The single-stranded DNA-binding protein of Helicobacter pylori poses a mixed chemical problem at this site on its SSB domain. A helix and a strand expose hydrophobic side chains among polar groups and open backbone, so a binder must cover the former while hydrogen bonding to the latter.

Target sequence: MFNKVIMVGRLTRNVELKYLPSGSAAATIGLATSRRFKKQDGTLGEEVCFIDARLFGRTAEIANQYLSKGSSVLIEGRLTYESWMDQTGKKNSRHTITADSLQFMD

Starting antibody Fv: VH: QVQLVQSGAEVKKPGSSVKVSCKASGYTDTKYFMSWVRQAPGQGLEYLGYIKNDNGKINYNEKFKGRVTITADKSTSTAYMELSSLRSEDTAVYYCARDPIRLRPGEVEMVWGQGTMVTVSS VL: DVVMTQSPLSLPVTLGQPASISCRSSQSLYFKFNGNFLNWFQQRPGQSPRRLIYKASDRASGVPDRFSGSGSGTDFTLKISRVEAEDVGVYYCMQNFSADPTFGQGTKLEIK

Predicted complex (target, then binder):
Amino acid sequence: MFNKVIMVGRLTRNVELKYLPSGSAAATIGLATSRRFKKQDGTLGEEVCFIDARLFGRTAEIANQYLSKGSSVLIEGRLTYESWMDQTGKKNSRHTITADSLQFMD
Amino acid sequence: QVQLVQSGAEVKKPGSSVKVSCKASGYTDTKYFMSWVRQAPGQGLEYLGYIKNDNGKINYNEKFKGRVTITADKSTSTAYMELSSLRSEDTAVYYCARDPIRLRPGEVEMVWGQGTMVTVSS
Amino acid sequence: DVVMTQSPLSLPVTLGQPASISCRSSQSLYFKFNGNFLNWFQQRPGQSPRRLIYKASDRASGVPDRFSGSGSGTDFTLKISRVEAEDVGVYYCMQNFSADPTFGQGTKLEIK
Repeated sequence: MFNKVIMVGRLTRNVELKYLPSGSAAATIGLATSRRFKKQDGTLGEEVCFIDARLFGRTAEIANQYLSKGSSVLIEGRLTYESWMDQTGKKNSRHTITADSLQFMD
Repeated sequence: QVQLVQSGAEVKKPGSSVKVSCKASGYTDTKYFMSWVRQAPGQGLEYLGYIKNDNGKINYNEKFKGRVTITADKSTSTAYMELSSLRSEDTAVYYCARDPIRLRPGEVEMVWGQGTMVTVSS
Repeated sequence: DVVMTQSPLSLPVTLGQPASISCRSSQSLYFKFNGNFLNWFQQRPGQSPRRLIYKASDRASGVPDRFSGSGSGTDFTLKISRVEAEDVGVYYCMQNFSADPTFGQGTKLEIK
């Protein structure tokens, strides 16, 4: 099976760093990526995609230190399906990127 | 050119506090760490901590956690470092340094203040 | 805590001769795709420090090309191809890989 996501995006918010019970760092970054295109009438259109990425270990700590809202990064990883039961008993889900690598792009 | 101008030398008694200022002149739009580094007479460099100019996040060197407070006033382009419960071992030159978060060709390089001598003696 | 160890700590050099300073870190400073988080600083007598090298091998702006850095991971070297009188001072390596940056002990370069 093959699952790969490659994205260049800007952080939508500051890095959310936490430490797992194991002592390992974990971080979440919000990413926005956009594409611009020319509409048939010659004016410019824009699409924006928002997705969160999960970072672990040293990558999470480096992100927290060196990145902030508006920073540009390249992320490689896999698309991850997350689901949970909320306090009302409703099942919720979303997709995130689980990052294998992070490259600074600024 | 950016310059960092620090407050003047201070003589302090043990148990007191010192607050050193660091004013940036000239220019502002680069993301950077405003870092604090000290050097005891005849000794090497020791990192105290930083504040990020873009989001205000602060990191303190664990050795100084609880004694050091780093702040910044964006309206005056001035950063501050306060060290409390002073002892003779805190006698040192204290530097501020503007450290660009991303170094690239053509970017303004790291800039250091002139240093502030803090002498702790009775 | 990342410990940075320099050698030698004292380096007398004949004017015009090469000089080499070693720096070892207790942990790898390499971050995939982003390079090594290793810096070299020079402090001339009576002056504030200045950065010479970042990312292990990149010269900072205005630094003469007689200064070069090399190495990766845990072992790094600063070289001066021909020492000039203005090179007298103390040289520090510094890691900015961890949340608490740390300096080596310093290497005092002197002209014999």

All structures and binding effects here are computed predictions, with nothing measured at the bench. Numbering runs sequentially along each chain. Binder residues are marked heavy-chain or light-chain, and unmarked ones belong to the target. Each mutant is built on the baseline, the best design so far.

## Mutant 1

Heavy-chain p.Lys31Arg/p.Leu103Phe comes with light-chain p.Ser98Val. The lysine hydrogen bonds to Ser68 and the Lys69 backbone, the leucine has no settled contact, and the serine grazes Arg58 and Gln65. After these changes, predicted affinity is higher, and this becomes the baseline.

The arginine bonds to Ser71 and the Tyr66 backbone and forms a salt bridge with Asp106. The phenylalanine covers Tyr66, Phe104 and Asp106, pairing backbones with the last, while the valine backbone bonds to Gln65. Charge pairing and burial plausibly both help, though neither is isolated.

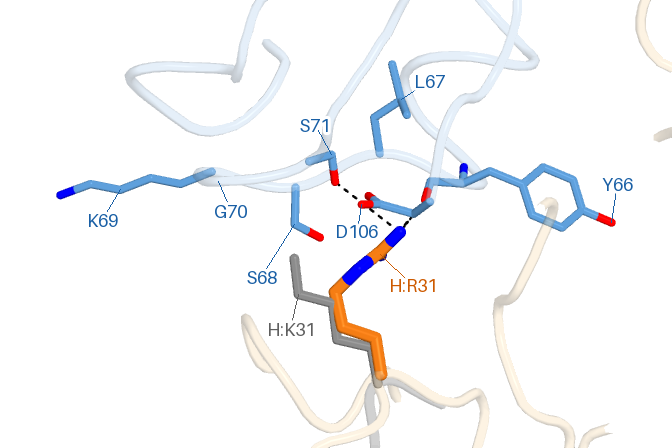
Heavy-chain p.Lys31Arg (old side chain gray, new orange) with target Tyr66, Ser71 and Asp106 (blue). The close-ups each come from a single predicted structure, whose polar contacts are dashed; the text goes by what most predictions agree on, which may be fewer bonds.

## Mutant 2

Heavy-chain p.Met34Leu, at a noncontacting position, joins light-chain p.Phe31Leu/p.Phe97Tyr. The first phenylalanine lies against Thr59, Ile62 and Phe104, the second against Arg58 and Ile62. Per the model, the set probably impairs recognition. Light-chain Leu31 reaches only Ile62, and heavy-chain Phe103 leaves Tyr66 and Phe104, suggesting poorer hydrophobic cover.

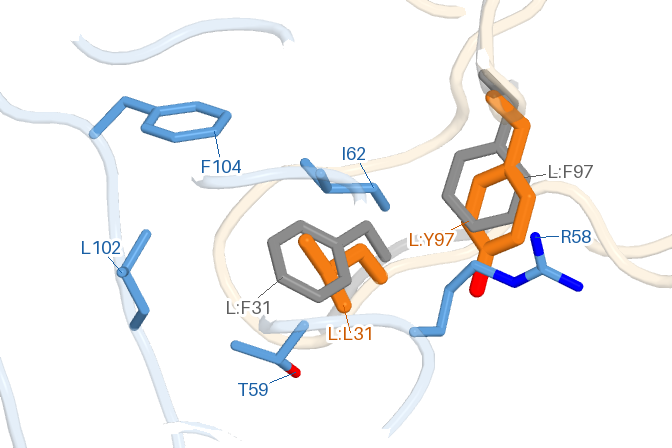
Light-chain p.Phe31Leu/p.Phe97Tyr with target Arg58, Thr59, Ile62 and Phe104.

## Mutant 3

Here light-chain p.Phe31Leu accompanies heavy-chain p.Lys52Arg/p.Val108Pro. The lysine bonds to Ser68 and the Gln65 and Leu67 backbones; the valine has no steady partner. The combination appears to impair modelled binding severely. Arginine keeps those bonds, but the leucine again touches only Ile62, and heavy-chain Asn55 loses contacts. Proline might distort its loop, though the contacts don't explain so large a drop.

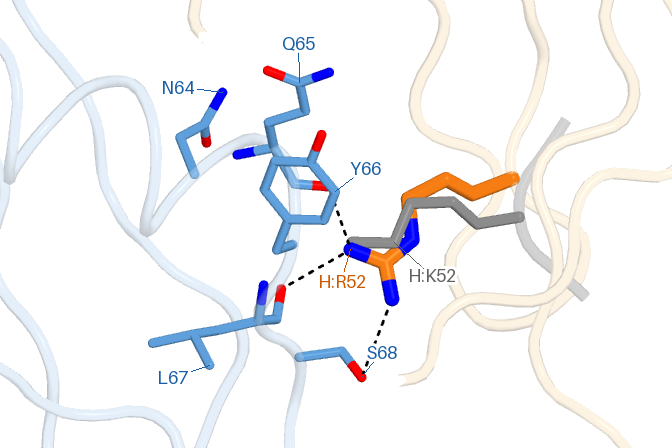
Heavy-chain p.Lys52Arg with target Gln65, Leu67 and Ser68.

## Mutant 4

Heavy-chain p.Arg31Lys and light-chain p.Phe97Tyr/p.Val98Ser alter residues contacting Asp106, Arg58 and Gln65, respectively. Versus the baseline, this mutant is predicted to be the weaker binder. Lysine bonds to Ser68 and Ser71 without the salt bridge, and serine loses the Gln65 bond. Tyrosine preserves its predecessor's contacts, so the reversions are plausible causes.

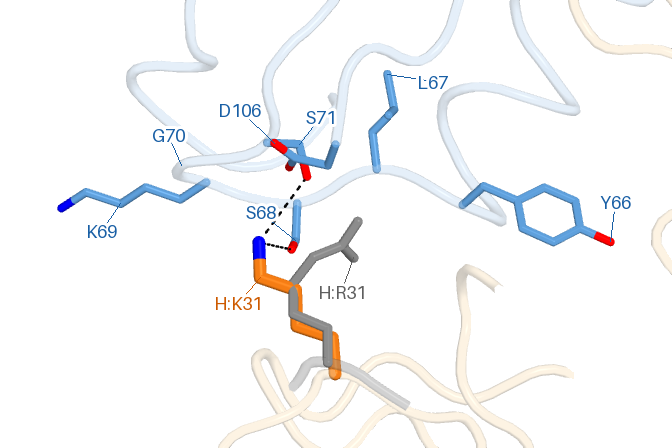
Heavy-chain p.Arg31Lys with target Ser68, Ser71 and Asp106.

## Mutant 5

Heavy-chain p.Phe103Arg replaces the ring on Tyr66 and Phe104, and light-chain p.Asn34Gln lengthens an amide bonded to the Leu102 and Phe104 backbones. Swapping these in is expected to leave an about equally good binder, and the baseline stays. The new arginine finds no lasting partner, and glutamine keeps the Leu102 bond. Fresh bonds from heavy-chain Arg102 and Arg104 to the Asp106 backbone may compensate.

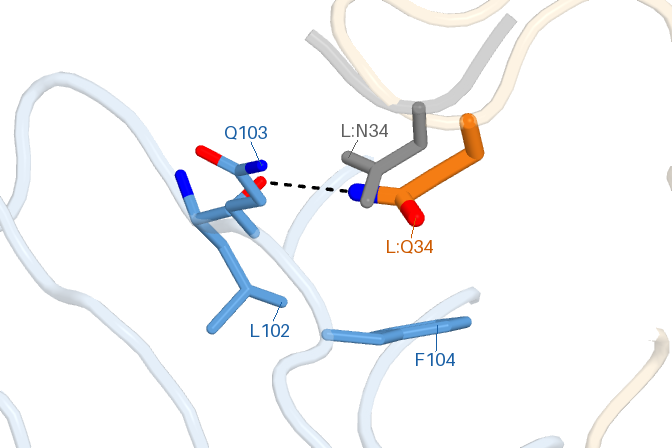
Light-chain p.Asn34Gln with target Leu102, Gln103 and Phe104.

## Mutant 6

Heavy-chain p.Lys52Arg now stands alone, replacing the amine that serves Gln65, Leu67 and Ser68. Introduce it and you get a decline in predicted binding. The backbone bonds persist, but both this residue and heavy-chain Asn55 lose Ser68. Asn55 on the heavy chain also suffers in mutant 3, so the bulkier guanidinium may disturb its neighbour.

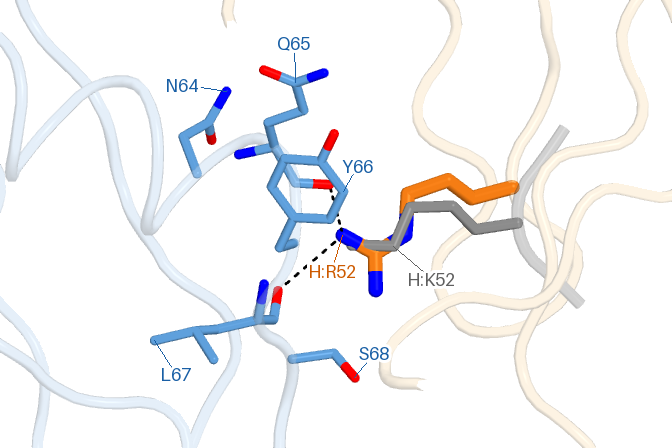
Heavy-chain p.Lys52Arg beside target Asn64 through Ser68.

## Mutant 7

Light-chain p.Asn34Ser/p.Phe37Lys changes the amide holding the target strand and a ring resting on Ile62 and Tyr66. Afterwards, computed affinity is far lower. Serine merely brushes Phe104, and lysine Tyr66. Serine is probably too short for the backbone bonds, and a charge ill suited to the hydrophobic patch, but their shares cannot be separated.

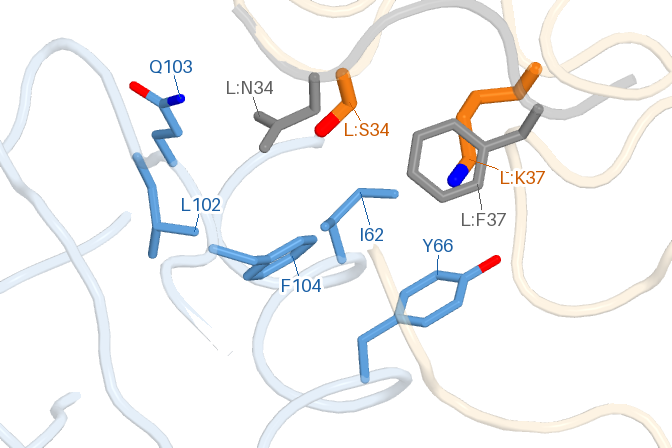
Light-chain p.Asn34Ser/p.Phe37Lys with target Ile62, Tyr66, Leu102 and Phe104.

## Mutant 8

Heavy-chain p.Phe33Leu/p.Asp54Asn changes a ring against Gln65 and Tyr66 and a carboxylate bonded to Ser68. According to the model, the pair probably impairs recognition greatly. The complex cannot be placed reliably, so there are no new contacts to explain the result.

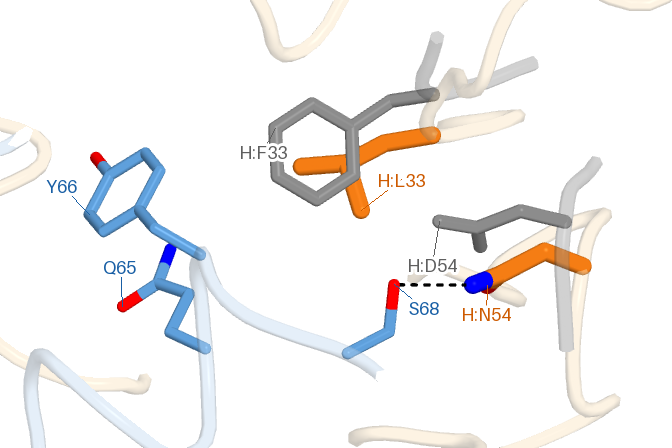
Heavy-chain p.Phe33Leu/p.Asp54Asn with target Gln65, Tyr66 and Ser68.

## Mutant 9

In heavy-chain p.Asn55Thr/p.Arg104Tyr, the outgoing asparagine bonds to Asn14 and Ser68, and the arginine pairs backbones with Asp106. These changes appear to impair predicted binding. Tyrosine spreads over Phe104, Met105 and Asp106, but threonine scarcely reaches its partners, and heavy-chain Phe103 loses its aromatic packing. Those losses presumably outweigh the gain.

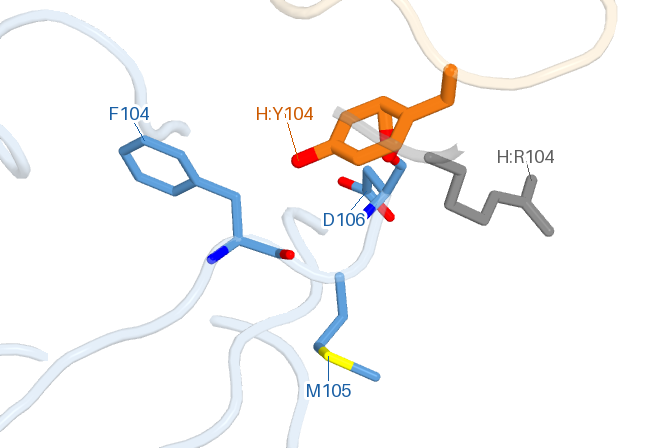
Heavy-chain p.Arg104Tyr with target Phe104, Met105 and Asp106.

## Mutant 10

Light-chain p.Phe31His/p.Phe97Met/p.Val98Arg alters the rings flanking Ile62 and the residue whose backbone bonds to Gln65. Against the baseline, this is modelled as an about equally good binder, and it is not kept. Histidine bonds to Thr59 and arginine forms a salt bridge with Glu61, while methionine touches only Arg58. Polar gains may balance lost packing.

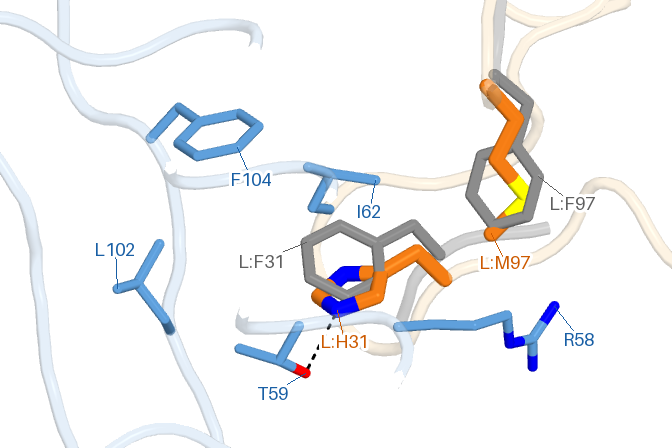
Light-chain p.Phe31His/p.Phe97Met with target Arg58, Thr59 and Ile62.

## Mutant 11

Heavy-chain p.Asn55Leu/p.Ile101Val comes with light-chain p.Val98Tyr. The asparagine links Asn14 and Ser68, the isoleucine skims Tyr66, and the light-chain valine bonds to Gln65. Making these swaps should leave a weaker binder, by prediction. The new residues rest on Asn14, Tyr66 and Arg58, respectively, but that packing apparently cannot repay the lost hydrogen bonds.

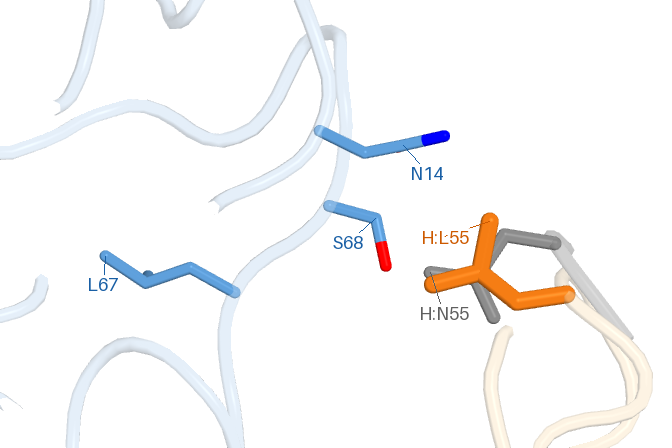
Heavy-chain p.Asn55Leu with target Asn14, Leu67 and Ser68.

## Mutant 12

Heavy-chain p.Lys57Gln replaces a lysine bonded to Asn64 and the Val15 backbone. Introduce it and predicted binding improves, giving a new baseline. Glutamine bonds to the Asn64 backbone, while light-chain Gln27 gains Arg58 and the light-chain Ala99 backbone gains Gln65. The credit belongs to this single change, perhaps because a neutral amide lets the Fv settle better along the helix.

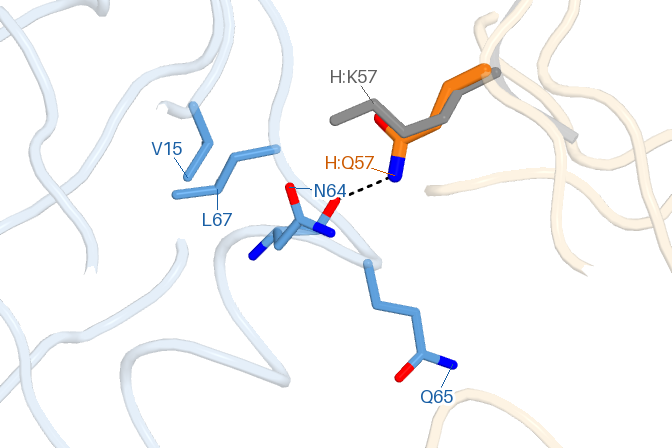
Heavy-chain p.Lys57Gln with target Val15 and Asn64.

## Mutant 13

Heavy-chain p.Lys52Arg, at the Ser68 contact, returns with light-chain p.Phe97Tyr/p.Pro101Arg. The phenylalanine lies on Arg58 and Ile62; the proline has no stable contact. After these changes, predicted affinity is about the same, and the baseline holds. Light-chain Arg101 bonds to Gln65 and Tyr66, possibly offsetting a cost from heavy-chain Arg52, whose neighbouring asparagine loses its Asn14 bond.

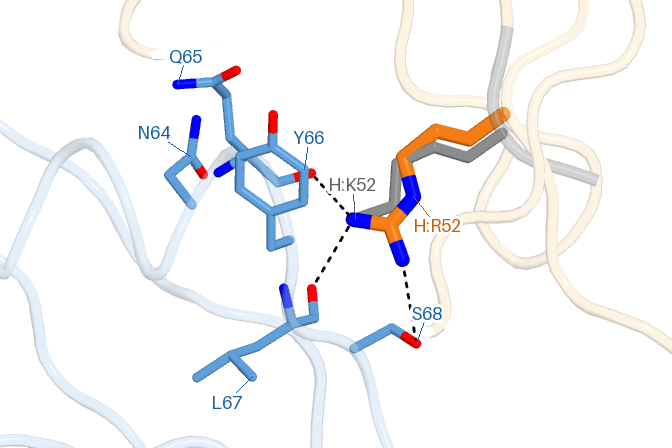
Heavy-chain p.Lys52Arg with target Gln65, Tyr66 and Ser68.

## Mutant 14

Heavy-chain p.Lys52Arg and light-chain p.Phe31Leu replace the amine at the helix end and the ring spanning Thr59, Ile62 and Phe104. Per the model, they probably impair recognition. Arginine adds a Tyr66 backbone bond, yet heavy-chain Asn55 leaves Asn14 and leucine retains only Ile62. Either loss could contribute.

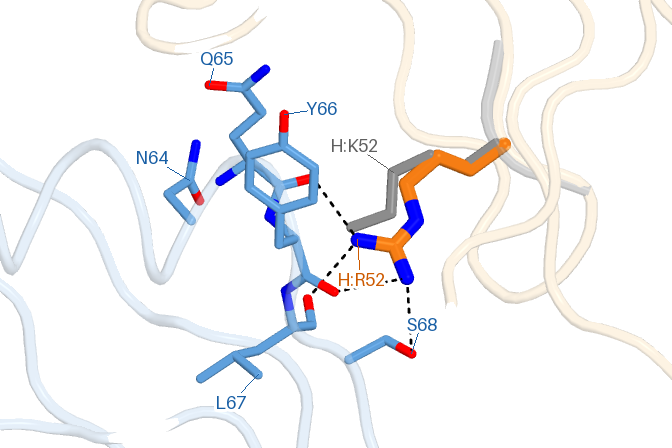
Heavy-chain p.Lys52Arg with target Tyr66, Leu67 and Ser68.

## Mutant 15

Heavy-chain p.Gln57Lys/p.Pro105Arg joins light-chain p.Phe97Tyr. The glutamine holds the Asn64 backbone, the proline has no regular partner, and the ring touches Arg58 and Ile62. Together they appear to impair computed binding. Arginine finds no steady contact and tyrosine packs as before. Lysine regains its old bonds while the light-chain bonds from mutant 12 vanish, making the reversion the likeliest cause.

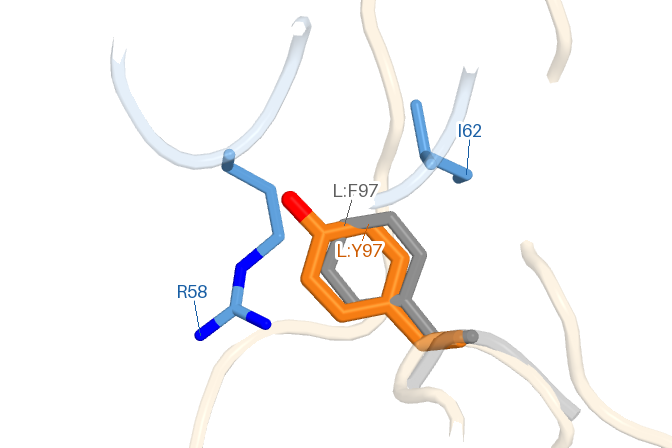
Light-chain p.Phe97Tyr with target Arg58 and Ile62.

## Mutant 16

Heavy-chain p.Gln57Lys and light-chain p.Phe97Tyr/p.Val98Ser change contacts along the helix, at Asn64, Arg58, Ile62 and Gln65. Relative to the baseline, this is probably the weaker binder in the model. Lysine returns to Val15, the tyrosine backbone bonds to Arg58, and serine gives up the Gln65 bond. Undoing earlier gains probably explains the decline.

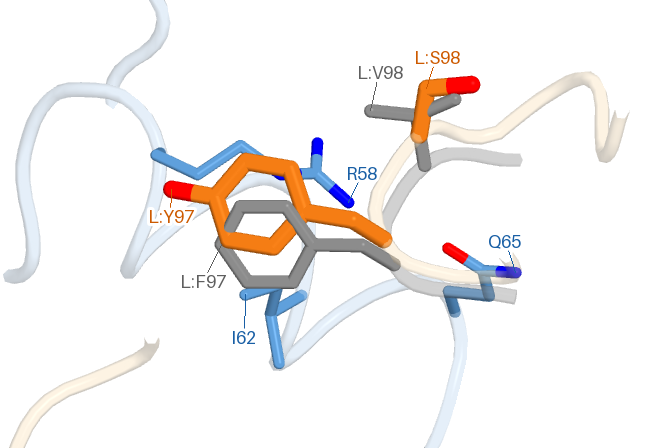
Light-chain p.Phe97Tyr/p.Val98Ser with target Arg58, Ile62 and Gln65.

## Mutant 17

Heavy-chain p.Gly106Pro, at a noncontacting position, accompanies light-chain p.Phe97Tyr, over Arg58 and Ile62. Swapping them in is predicted to leave a slightly weaker binder. The tyrosine backbone bonds to Arg58, but light-chain Phe37 slips off Ile62 and Phe104, which may account for the small cost.

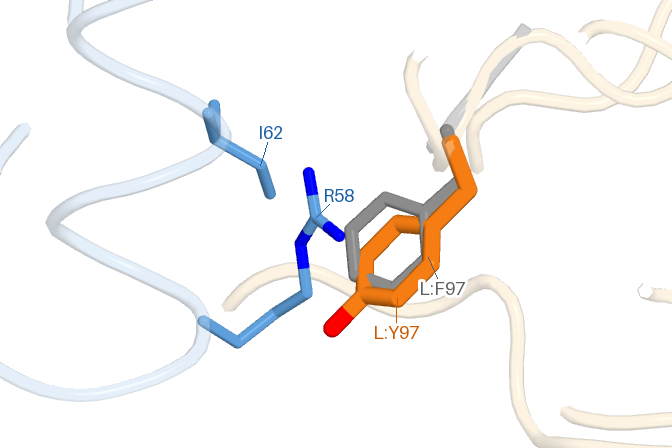
Light-chain p.Phe97Tyr beside target Arg58 and Ile62.

## Mutant 18

Light-chain p.Phe31Leu/p.Pro101Arg replaces the ring on Thr59, Ile62 and Phe104 and the noncontacting proline. Introduce both and you get a slight improvement in predicted binding, so both are kept. Leucine touches only Ile62, while arginine again bonds to Gln65 and Tyr66. Since every other mutant with this leucine fares worse, the arginine probably supplies the gain, although it is never tested alone.

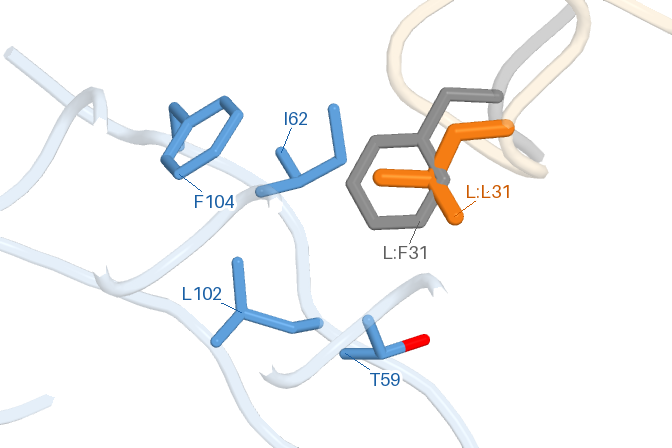
Light-chain p.Phe31Leu with target Thr59, Ile62 and Phe104.

## What the target wants

Mutant 18 is the best overall, with a confidently modelled interface and far better predicted binding than the start. It carries heavy-chain p.Lys31Arg/p.Lys57Gln/p.Leu103Phe and light-chain p.Phe31Leu/p.Ser98Val/p.Pro101Arg.

Final sequence: VH: QVQLVQSGAEVKKPGSSVKVSCKASGYTDTRYFMSWVRQAPGQGLEYLGYIKNDNGQINYNEKFKGRVTITADKSTSTAYMELSSLRSEDTAVYYCARDPIRFRPGEVEMVWGQGTMVTVSS VL: DVVMTQSPLSLPVTLGQPASISCRSSQSLYLKFNGNFLNWFQQRPGQSPRRLIYKASDRASGVPDRFSGSGSGTDFTLKISRVEAEDVGVYYCMQNFVADRTFGQGTKLEIK

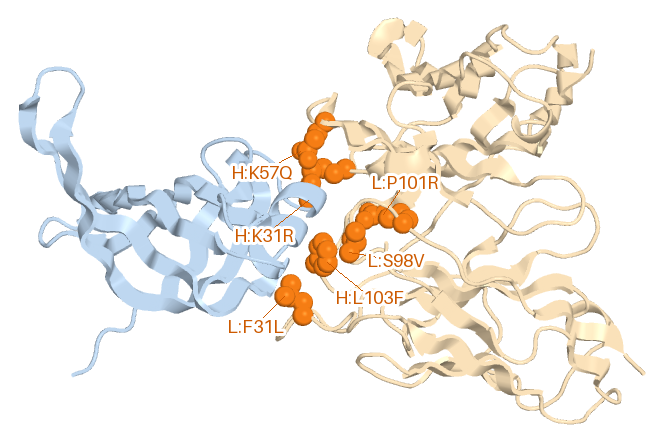
The final complex, with the target pale blue, the binder pale orange and side chains differing from the start as orange spheres.

The predictions favor aromatic cover over Ile62, Tyr66 and Phe104, supplied by heavy-chain Phe33 and Phe103 and light-chain Phe37 and Phe97. There is some latitude, since heavy-chain position 103 and light-chain positions 31 and 97 can each lose phenylalanine without net cost in certain combinations.

Around that patch, they favor polar side chains of suitable reach: heavy-chain Lys52, Asp54 and Asn55 around target Ser68, neutral heavy-chain Gln57 at target Asn64, and an amide at light-chain position 34 for the strand backbone. Arginines at heavy-chain position 31 and light-chain position 101 both reach target Tyr66 and arrive with predicted gains.

They argue against arginine at heavy-chain position 52 and a return to lysine at heavy-chain position 57. On the less direct evidence of combined changes, avoid replacing heavy-chain Asn55, shortening light-chain Asn34 while putting a charge at light-chain position 37, or changing heavy-chain Phe33 and Asp54 together.